The target, Group-specific protein, had the sequence: MIIVDGSWTFDTDLMIQYAEKDERTSYERDMLNQFRKYSYWRYCQIRDCVNPRKCKRLKLNDVRERLEEEEENLIFTTDILKISNEEVFFILDFIETYFELVS

The starting binder, a nanobody, had the sequence: QVQLQESGGGLVQAGGSLRLSCAASEHISRRYPMGWFRQAPGKEREFVAAIRWSGGSTYYADSVKGRFTISRDNAKRTQYLQMSSLKPEDTAVYYCAAVFGLSRSGRNAKVLYWGQGTQVTVSS

Folding the sequences together gives this model.
Amino acid sequence: MIIVDGSWTFDTDLMIQYAEKDERTSYERDMLNQFRKYSYWRYCQIRDCVNPRKCKRLKLNDVRERLEEEEENLIFTTDILKISNEEVFFILDFIETYFELVS
Amino acid sequence: QVQLQESGGGLVQAGGSLRLSCAASEHISRRYPMGWFRQAPGKEREFVAAIRWSGGSTYYADSVKGRFTISRDNAKRTQYLQMSSLKPEDTAVYYCAAVFGLSRSGRNAKVLYWGQGTQVTVSS
């Protein structure tokens, strides 16, 4: 999957490969860092789409459950953000898997 | 290097049971949802079941719900697919997989690693 964010173009297959490497070139490290920023920003937008009132703190698993339990939430989120179902679930898994490794 | 290793396939009578196992390297077993896909002769590979590392959430294709159970043993880095009430339609090559971007349907998940496949044949 190819994700475009302004002047940045991310190949999600490469982002996984870069995240899995023990040693990265400067280019790979810079691309991965930019994608981490993009992914966190998107995650926050996705989370907000399923929690408009912010009455509770939502964890990543709660966000995933809301998107999966009610088709309406996924449709609303993808329509508002103009991203695909594929990108939504990719972002959730990327944050869960690799943001902890960074943090 | 073998990253995913399946076992437990074979021939079984309709109505019977079979348990598939998939051993995963440490690198895979703690990071990615693990699951099973199957490919019947002349058909596309289809999602069967998956389980997340964290929280233990399970996902099933509609065609196998109530008959198949996926589980994991984290100490052994192994996942299991318990297949019960088997039908001739379940005849396929079953592939262990590590996936990314998993949703309830499993249709849009990217497969990062495939196993070699194990044959399951259900006779009448």
């Amino acid at each position: 999957m190819i994700i475009v964010d302004g002047s940045w173009t991310f190949d999600t297959d490469l982002m996984i490969q870069y995240a899995e490497k023990d040693e990265r070139t400067s280019y790979e490290r810079d691309m991965l860092n930019q994608f981490r920023k993009y992914s966190y920003w998107r995650y926050c937008q996705i989370r907000d789409c399923v929690n408009p009132r912010k009455c509770k703190r939502l964890k990543l698993n709660d966000v995933r459950e809301r998107l999966e339990e009610e088709e309406e939430n996924l449709i609303f989120t993808t329509d508002i953000l103009k991203i695909s179902n594929e990108e939504v679930f990719f972002i959730l898994d990327f944050i869960e898997t690799y943001f902890e490794l960074v943090s | 290097q073998v990253q995913l290793q399946e076992s437990g396939g074979g021939l079984v009578q309709a109505g019977g049971s079979l348990r598939l196992s998939c051993a995963a390297s440490e690198h895979i077993s703690r990071r990615y949802p693990m699951g099973w896909f199957r490919q019947a002769p002349g058909k596309e590979r289809e999602f069967v079941a998956a389980i997340r590392w964290s929280g233990g959430s399970t996902y099933y294709a509609d065609s196998v719900k109530g008959r198949f159970t996926i589980s994991r043993d984290n100490a052994k880095r192994t996942q299991y697919l318990q297949m019960s009430s088997l039908k001739p339609e379940d005849t396929a090559v079953y592939y262990c997989a590590a996936v990314f971007g998993l949703s309830r349907s499993g249709r849009n998940a990217k497969v990062l690693y495939w196993g070699q496949g194990t044959q399951v044949t259900v006779s009448s």

The site was largely helical. It combined the acidic target residues D13, E20, E68, D93 and E96 with a hydrophobic set comprising I16, F89, F90, F94 and Y98, and all three of the nanobody's binding loops, CDR1 to CDR3, reached it. Residues are numbered sequentially along each chain, not by an antibody convention. None of these binders was made or assayed; all structures and outcomes were computed. Each mutant was compared with its parent, the best design at that point.

The first mutant combined R104→Y and L112→K in CDR3. R104 had rested against target E68 and formed a backbone hydrogen bond to it, while L112 lay against target I16. The mutant was predicted to bind far less avidly than the parent. No reliable pose emerged, although placing a charge beside hydrophobic I16 may have been costly.

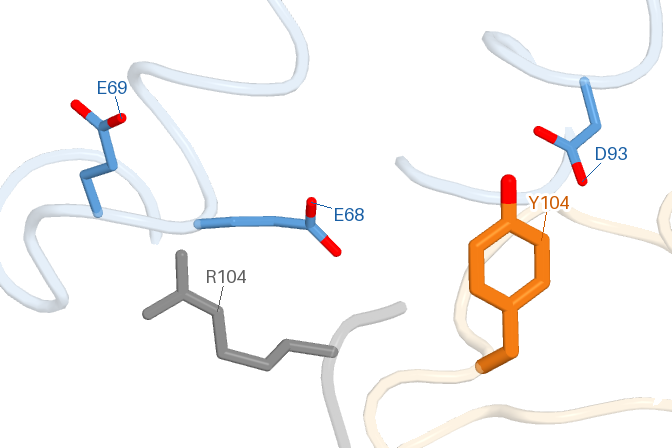
R104→Y is laid onto the parent's pose, with the old side chain gray, the new one orange and target E68, E69 and D93 blue. The close-ups each come from a single predicted structure, whose polar contacts are dashed; the description keeps to bonds found in a majority of the models.

Y59→R, N108→S and K110→R came next. Y59 had leaned on target E68, N108 had grazed target N85 and E86, and K110 had touched target I16 while forming a salt bridge with D13. The computed verdict was much poorer binding. The complex could not be modelled with confidence, and the three effects could not be separated.

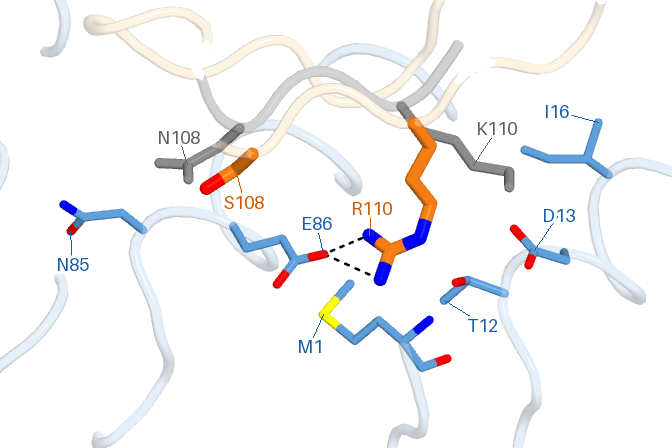
K110→R and N108→S are shown with target D13, I16, N85 and E86.

R31→K was combined with S54→R and S57→R. R31 had touched target T97 and paired with E20, S54 had brushed target N61 and E96, and S57 had no steady partner. There was reason to expect stronger binding, and this mutant became the parent. K31 kept the salt bridge and the T97 contact, R54 settled against target E96, and R57 formed salt bridges with target E68 and E69. The long, positive side chains in CDR2 probably helped by reaching acids that serine could not engage well.

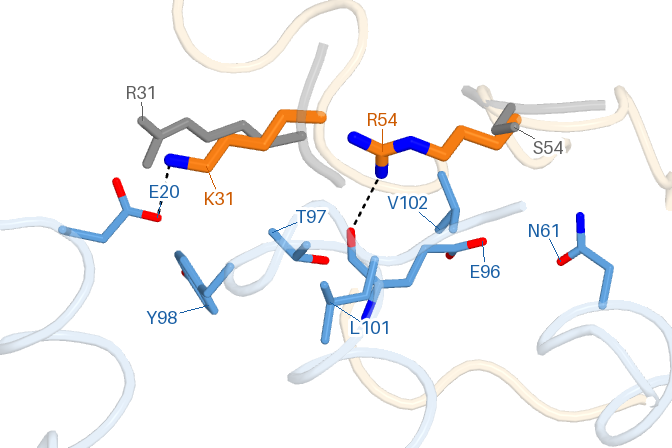
R31→K and S54→R are shown with target E20, N61, E96 and T97.

R52→Y, R57→H and R104→H replaced three arginines. R52 had bridged target D93 and E96 despite lying against the like-charged R64, R57 had paired with target E68 and E69, and R104 had hydrogen-bonded to the E68 backbone. With these mutations, predicted binding fell sharply. No dependable pose was found, but tyrosine and mostly neutral histidine would be poor partners in salt bridges.

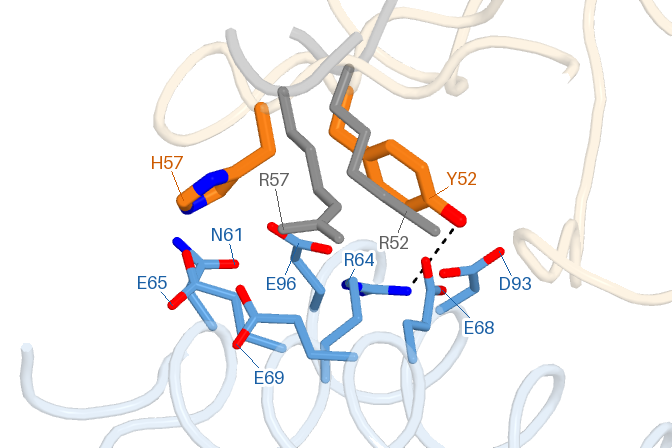
R52→Y and R57→H appear with target R64, E68, E69, D93 and E96.

Y32→D, R52→N and R57→Y changed the same salt-bridging CDR2 arginines, along with a tyrosine that had hydrogen-bonded to target E20 and Y98. Against the target, the modelled mutant performed far worse than the parent. Its placement was uncertain, though losing two positive charges and adding a negative one plausibly disfavored so acidic a surface.

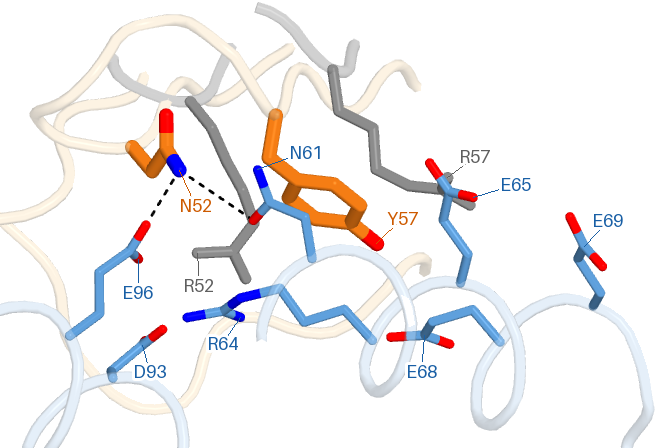
R57→Y and R52→N appear with target R64, E68, E69, D93 and E96.

K31→Y, L102→I and R104→Y spanned CDR1 and CDR3. K31 had contacted target E20 and T97, the L102 backbone had bonded to target D93, and R104 had bonded to the backbone of target E68. The mutant was expected to bind much less avidly than the parent. Without a trustworthy structure, loss of the E20 salt bridge remained only one possible cause.

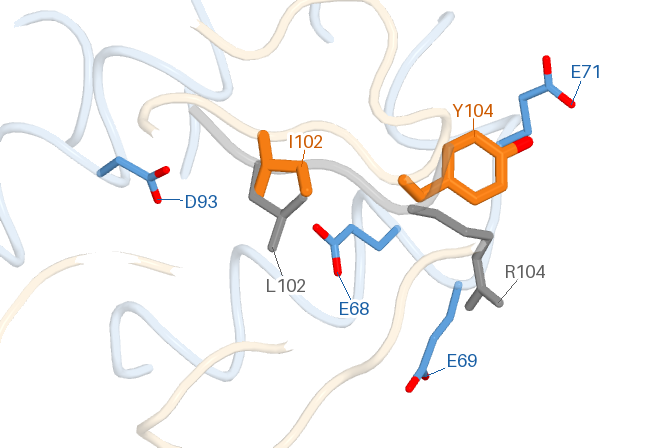
L102→I and R104→Y are drawn with target E68, E69, E71 and D93.

P33→H was paired with F100→R. P33 had only skimmed target D93, whereas F100 had nestled among target I16, F90, D93, F94, T97 and Y98. The prediction here was far weaker binding, with no settled pose. Arginine is costly to strip of water and probably suited these largely nonpolar surroundings poorly.

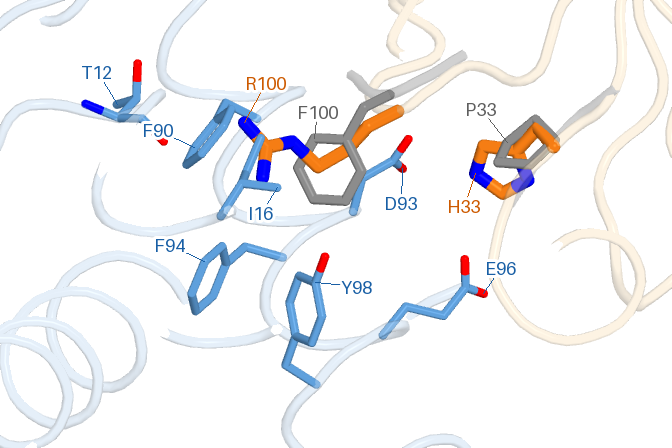
F100→R and P33→H are laid onto the parent's pose, with target I16, F90, D93, F94 and Y98.

R52→I and S103→M replaced the arginine bridging target D93 and E96 and a serine resting on target F89. There were grounds to expect a large loss of affinity. The new contacts were unresolved, but as with tyrosine and asparagine at binder position 52, the missing charge may have outweighed any relief of repulsion from target R64.

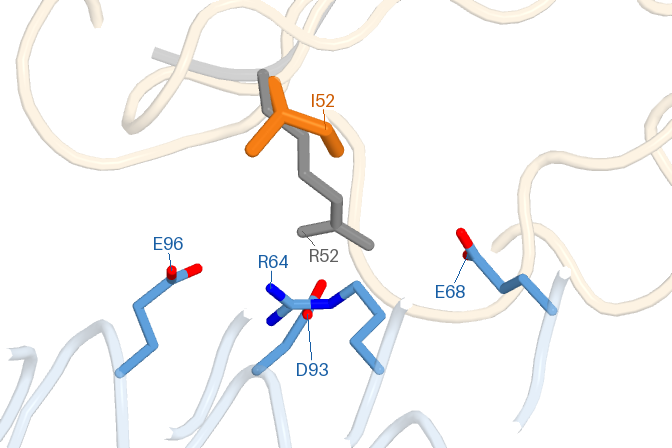
R52→I is superposed on the parent's pose, with target R64, E68, D93 and E96.

Y59→K was accompanied by L112→V. In this parent, Y59 lay against target E68 and hydrogen-bonded to it, and L112 only just reached target I16. For this pair, computed binding became much worse. No credible pose explained the result; evidently, offering a lysine near a glutamate did not ensure a gain.

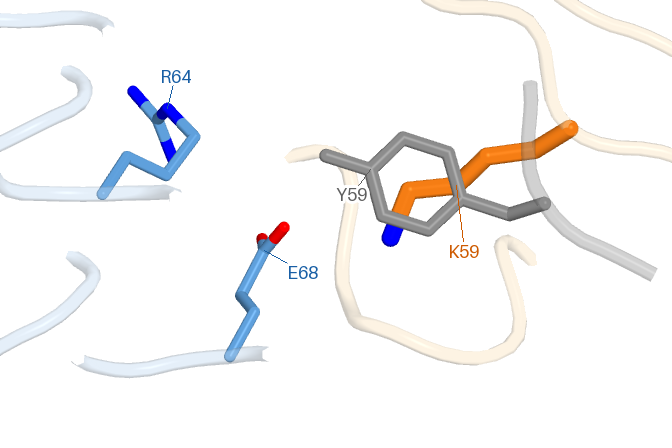
Y59→K is shown with target R64 and E68.

P33→D, G101→Y and S103→A followed. P33 had lain at the edge of target D93, the G101 backbone had hydrogen-bonded to that residue, and S103 had touched target F89. In the predictions, the mutant fared far worse against the target than the parent did. Its geometry was unclear, but aspartate might have repelled D93, and tyrosine might have crowded the loop.

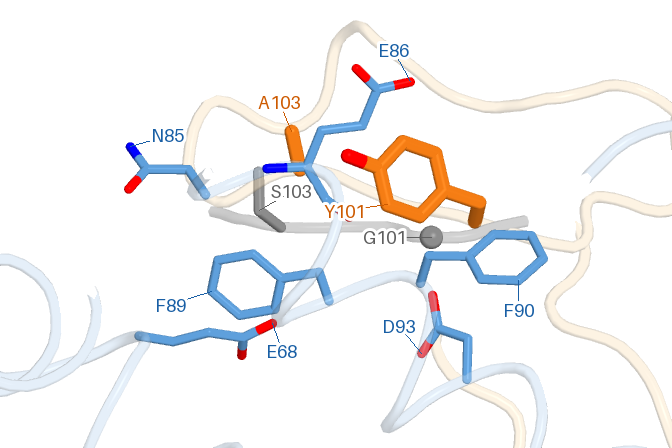
G101→Y and S103→A are shown with target E68, F89, F90 and D93.

F100→I, G101→A and N108→H all lay in CDR3. F100 had occupied the target's hydrophobic patch, G101 had bonded to target D93, and N108 had lightly touched target N85 and E86. The mutant was predicted to hold the target far less tightly than the parent, and it had no convincing pose. Branched isoleucine perhaps could not reproduce the broad packing of an aromatic ring.

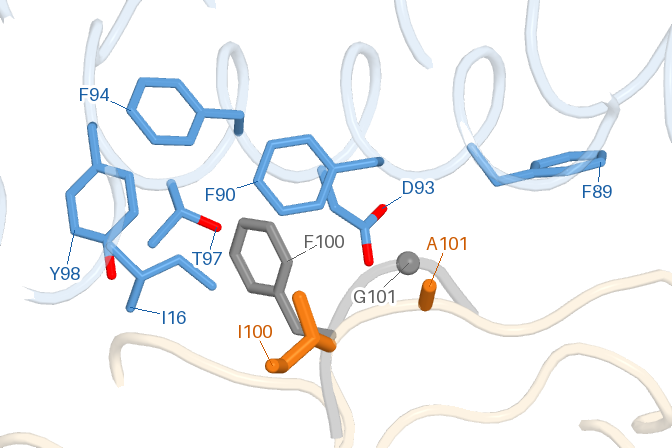
F100→I and G101→A are laid onto the parent's pose, with target I16, F90, D93, F94 and Y98.

Y59→I and R104→V altered two residues that had hydrogen-bonded to target E68. The calculated result was much weaker binding. No firm structure was obtained, though neither aliphatic side chain could donate a hydrogen bond, which may have left E68 poorly satisfied.

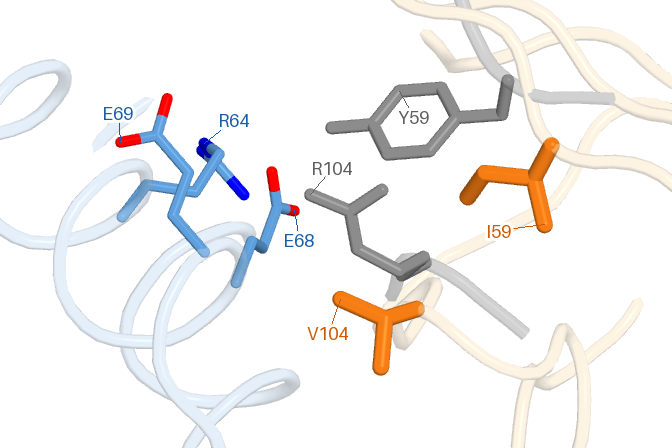
R104→V and Y59→I appear with target R64, E68 and E69.

Y59→N, L102→F and S103→H changed residues that had contacted target E68, D93 and F89, respectively. There was reason to expect these mutations to weaken binding greatly. The pose was indeterminate; two adjacent rings might have distorted CDR3, or the shorter asparagine might have fallen short of E68.

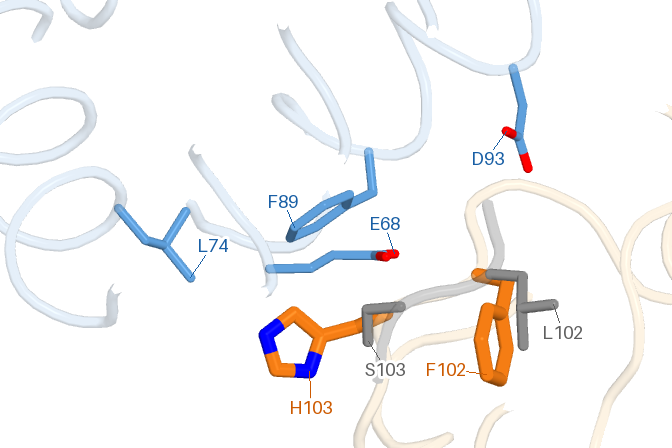
L102→F and S103→H appear with target E68, L74, F89 and D93.

R54→K and Y59→R replaced CDR2 residues that had rested on target E96 and E68, respectively. With this combination, modelled binding dropped steeply despite the added positive charge, and no reliable contacts were available to explain it. Every mutant lacking Y59 had fared similarly, suggesting a role for the tyrosine, although it was never changed alone.

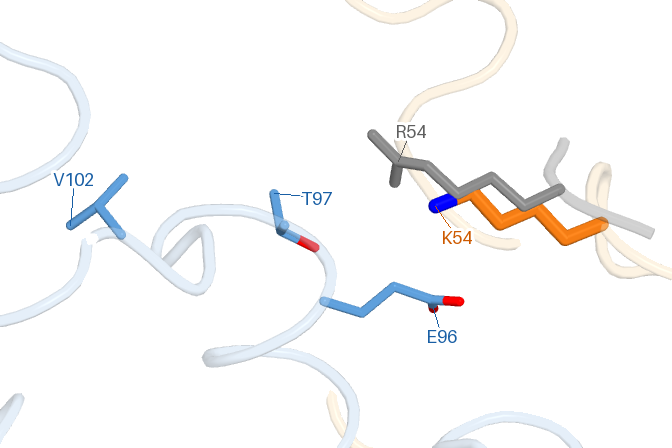
R54→K is drawn with target E96, T97 and V102.

K31→R, a reversion, was joined by Y32→L and R107→P. K31 had paired with target E20 and touched T97, Y32 had bonded to target E20 and Y98, and R107 had made no lasting contact. Against the target, the mutant was predicted to outperform the parent, which it replaced. R31 and L32 both lay against target T97, and R31 bonded to the backbone of target F99, while P107 had no steady partner.

Elsewhere, binder H27 and S29 gained hydrogen bonds to target D22 and E20, respectively, and binder L112 met E20. In CDR2, R54 left target E96, R57 lost its bridge to E69, and Y59 lost its bond to E68. The gain may therefore have come from a resettling of the interface, perhaps aided by proline stiffening CDR3.

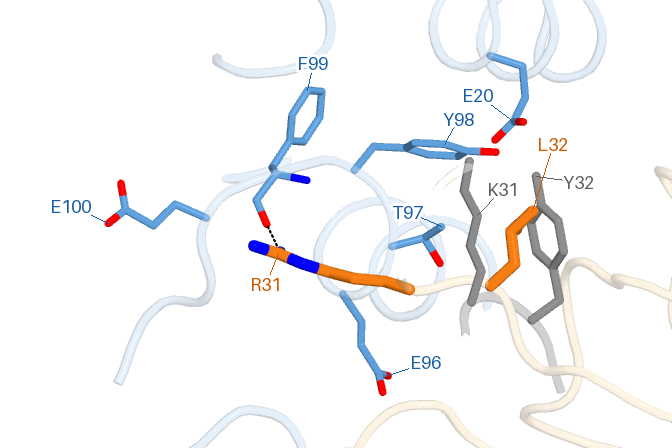
K31→R and Y32→L are drawn with target E20, T97, Y98, F99 and E100.

L32→Y and G101→K altered the leucine on target T97 and a glycine that now only grazed target D93. The mutant was expected to bind far less avidly than the parent, and it could not be placed securely. Earlier parents had accommodated Y32, so suspicion fell mainly on lysine, at a position that may have needed glycine's small size or flexibility.

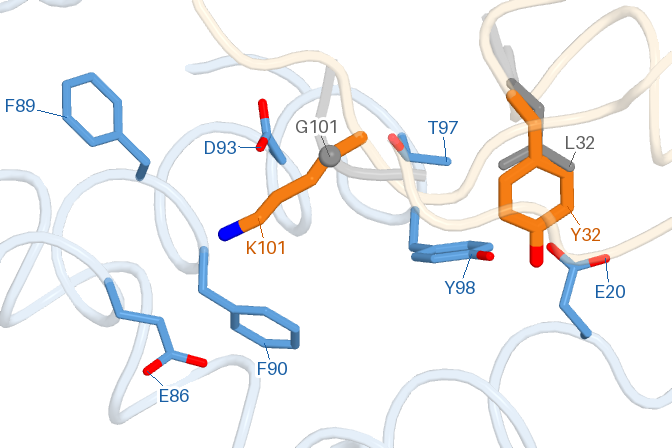
G101→K and L32→Y are superposed on the parent's pose, with target E20, F89, F90, D93 and T97.

F100→Y was combined with R104→D. F100 had sat among target I16, F90, D93, F94 and Y98, and R104 now lay against target N85 and F89. The outcome was a large predicted loss of binding, with no well-defined pose. A buried hydroxyl or a charge reversal facing an acidic site could each have been responsible.

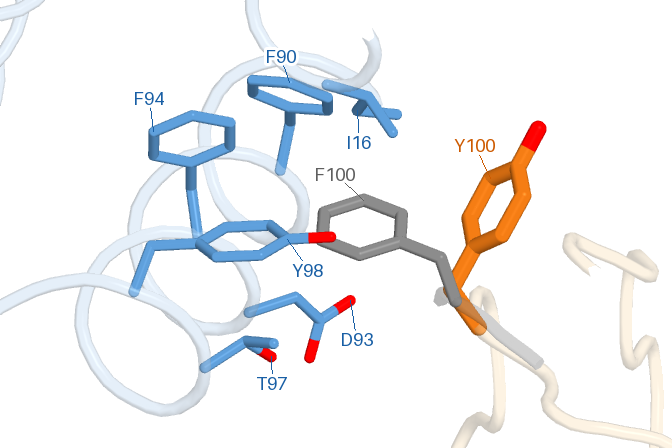
F100→Y is laid onto the parent's pose, with target I16, F90, D93, F94, T97 and Y98.

P33→A and S105→R changed two residues with no persistent target contact in the parent. There were grounds to expect tighter binding, and both mutations were carried forward. A33 still had no steady partner, but R105 hydrogen-bonded to the backbone of target E68 and lay against E68 and F89. Binder P107 now met target E86 and F89, and binder F100 regained target T97. Arginine's long stem and polar tip probably suited this mixed surface, although A33 may have helped indirectly.

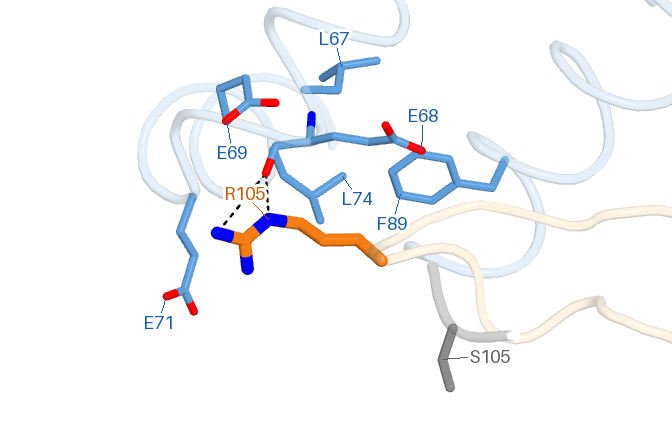
S105→R is shown with the old binder laid onto the new pose, beside target L67, E68, L74 and F89.

G101→S, N108→D and Y113→W were then introduced. G101 had brushed target D93, N108 had bonded to the backbone of target E86 and touched F90, and Y113 had rested on target E20 and hydrogen-bonded to it. With these changes, predicted binding became far worse, and the parent was retained. S101 gained a hydrogen bond to D93, but D108 had no steady contact and W113 scarcely reached E20. Binder R52 and R57 gained salt bridges to target D93 and E68, and binder K110 met target I16, while binder H27 and S29 lost their bonds to target D22 and E20. The new contacts apparently did not repay the losses, and repulsion between D108 and target E86 may have contributed.

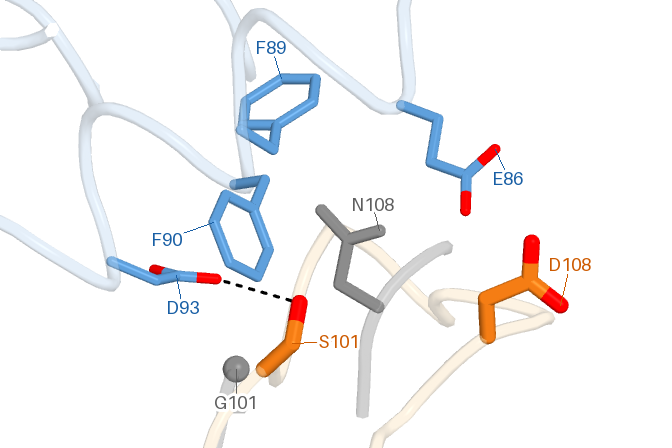
N108→D and G101→S are shown with target E86, F89, F90 and D93.

The best design carried Y32→L, P33→A, S54→R, S57→R, S105→R and R107→P, with R31 restored. It was predicted to bind far better than the starting nanobody, through a confidently modelled interface.

Its sequence was: QVQLQESGGGLVQAGGSLRLSCAASEHISRRLAMGWFRQAPGKEREFVAAIRWRGGRTYYADSVKGRFTISRDNAKRTQYLQMSSLKPEDTAVYYCAAVFGLSRRGPNAKVLYWGQGTQVTVSS

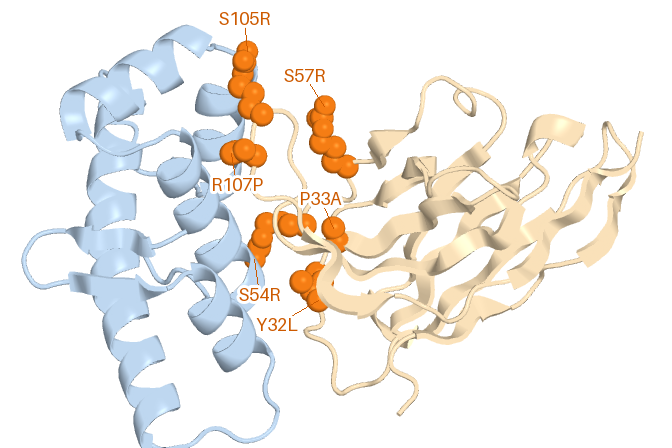
The final complex is shown with the target pale blue, the binder pale orange and the side chains that differ from the start as orange spheres.

Because mutations always came in groups, the preferences of single positions remained inferences. The predictions favored a binder with phenylalanine at 100, seated among target I16, F90, F94 and Y98, and glycine at 101. Around this center they favored long, positive side chains: binder R31 and R54 toward target E100, R52 toward E96, K110 toward D13, and R105 across E68 and F89. Nonpolar binder L32 and P107 covered target T97 and F89, while binder H27, S29, S103, N108 and Y113 supplied hydrogen bonds to the target's acidic residues.

The predictions disfavored combinations that replaced binder F100, enlarged G101, removed R52, Y59 or R104, or brought acidic residues into the loops. Positive charge alone was insufficient; the favored designs added it where the old side chain had made little or no contact, and left the aromatic center intact.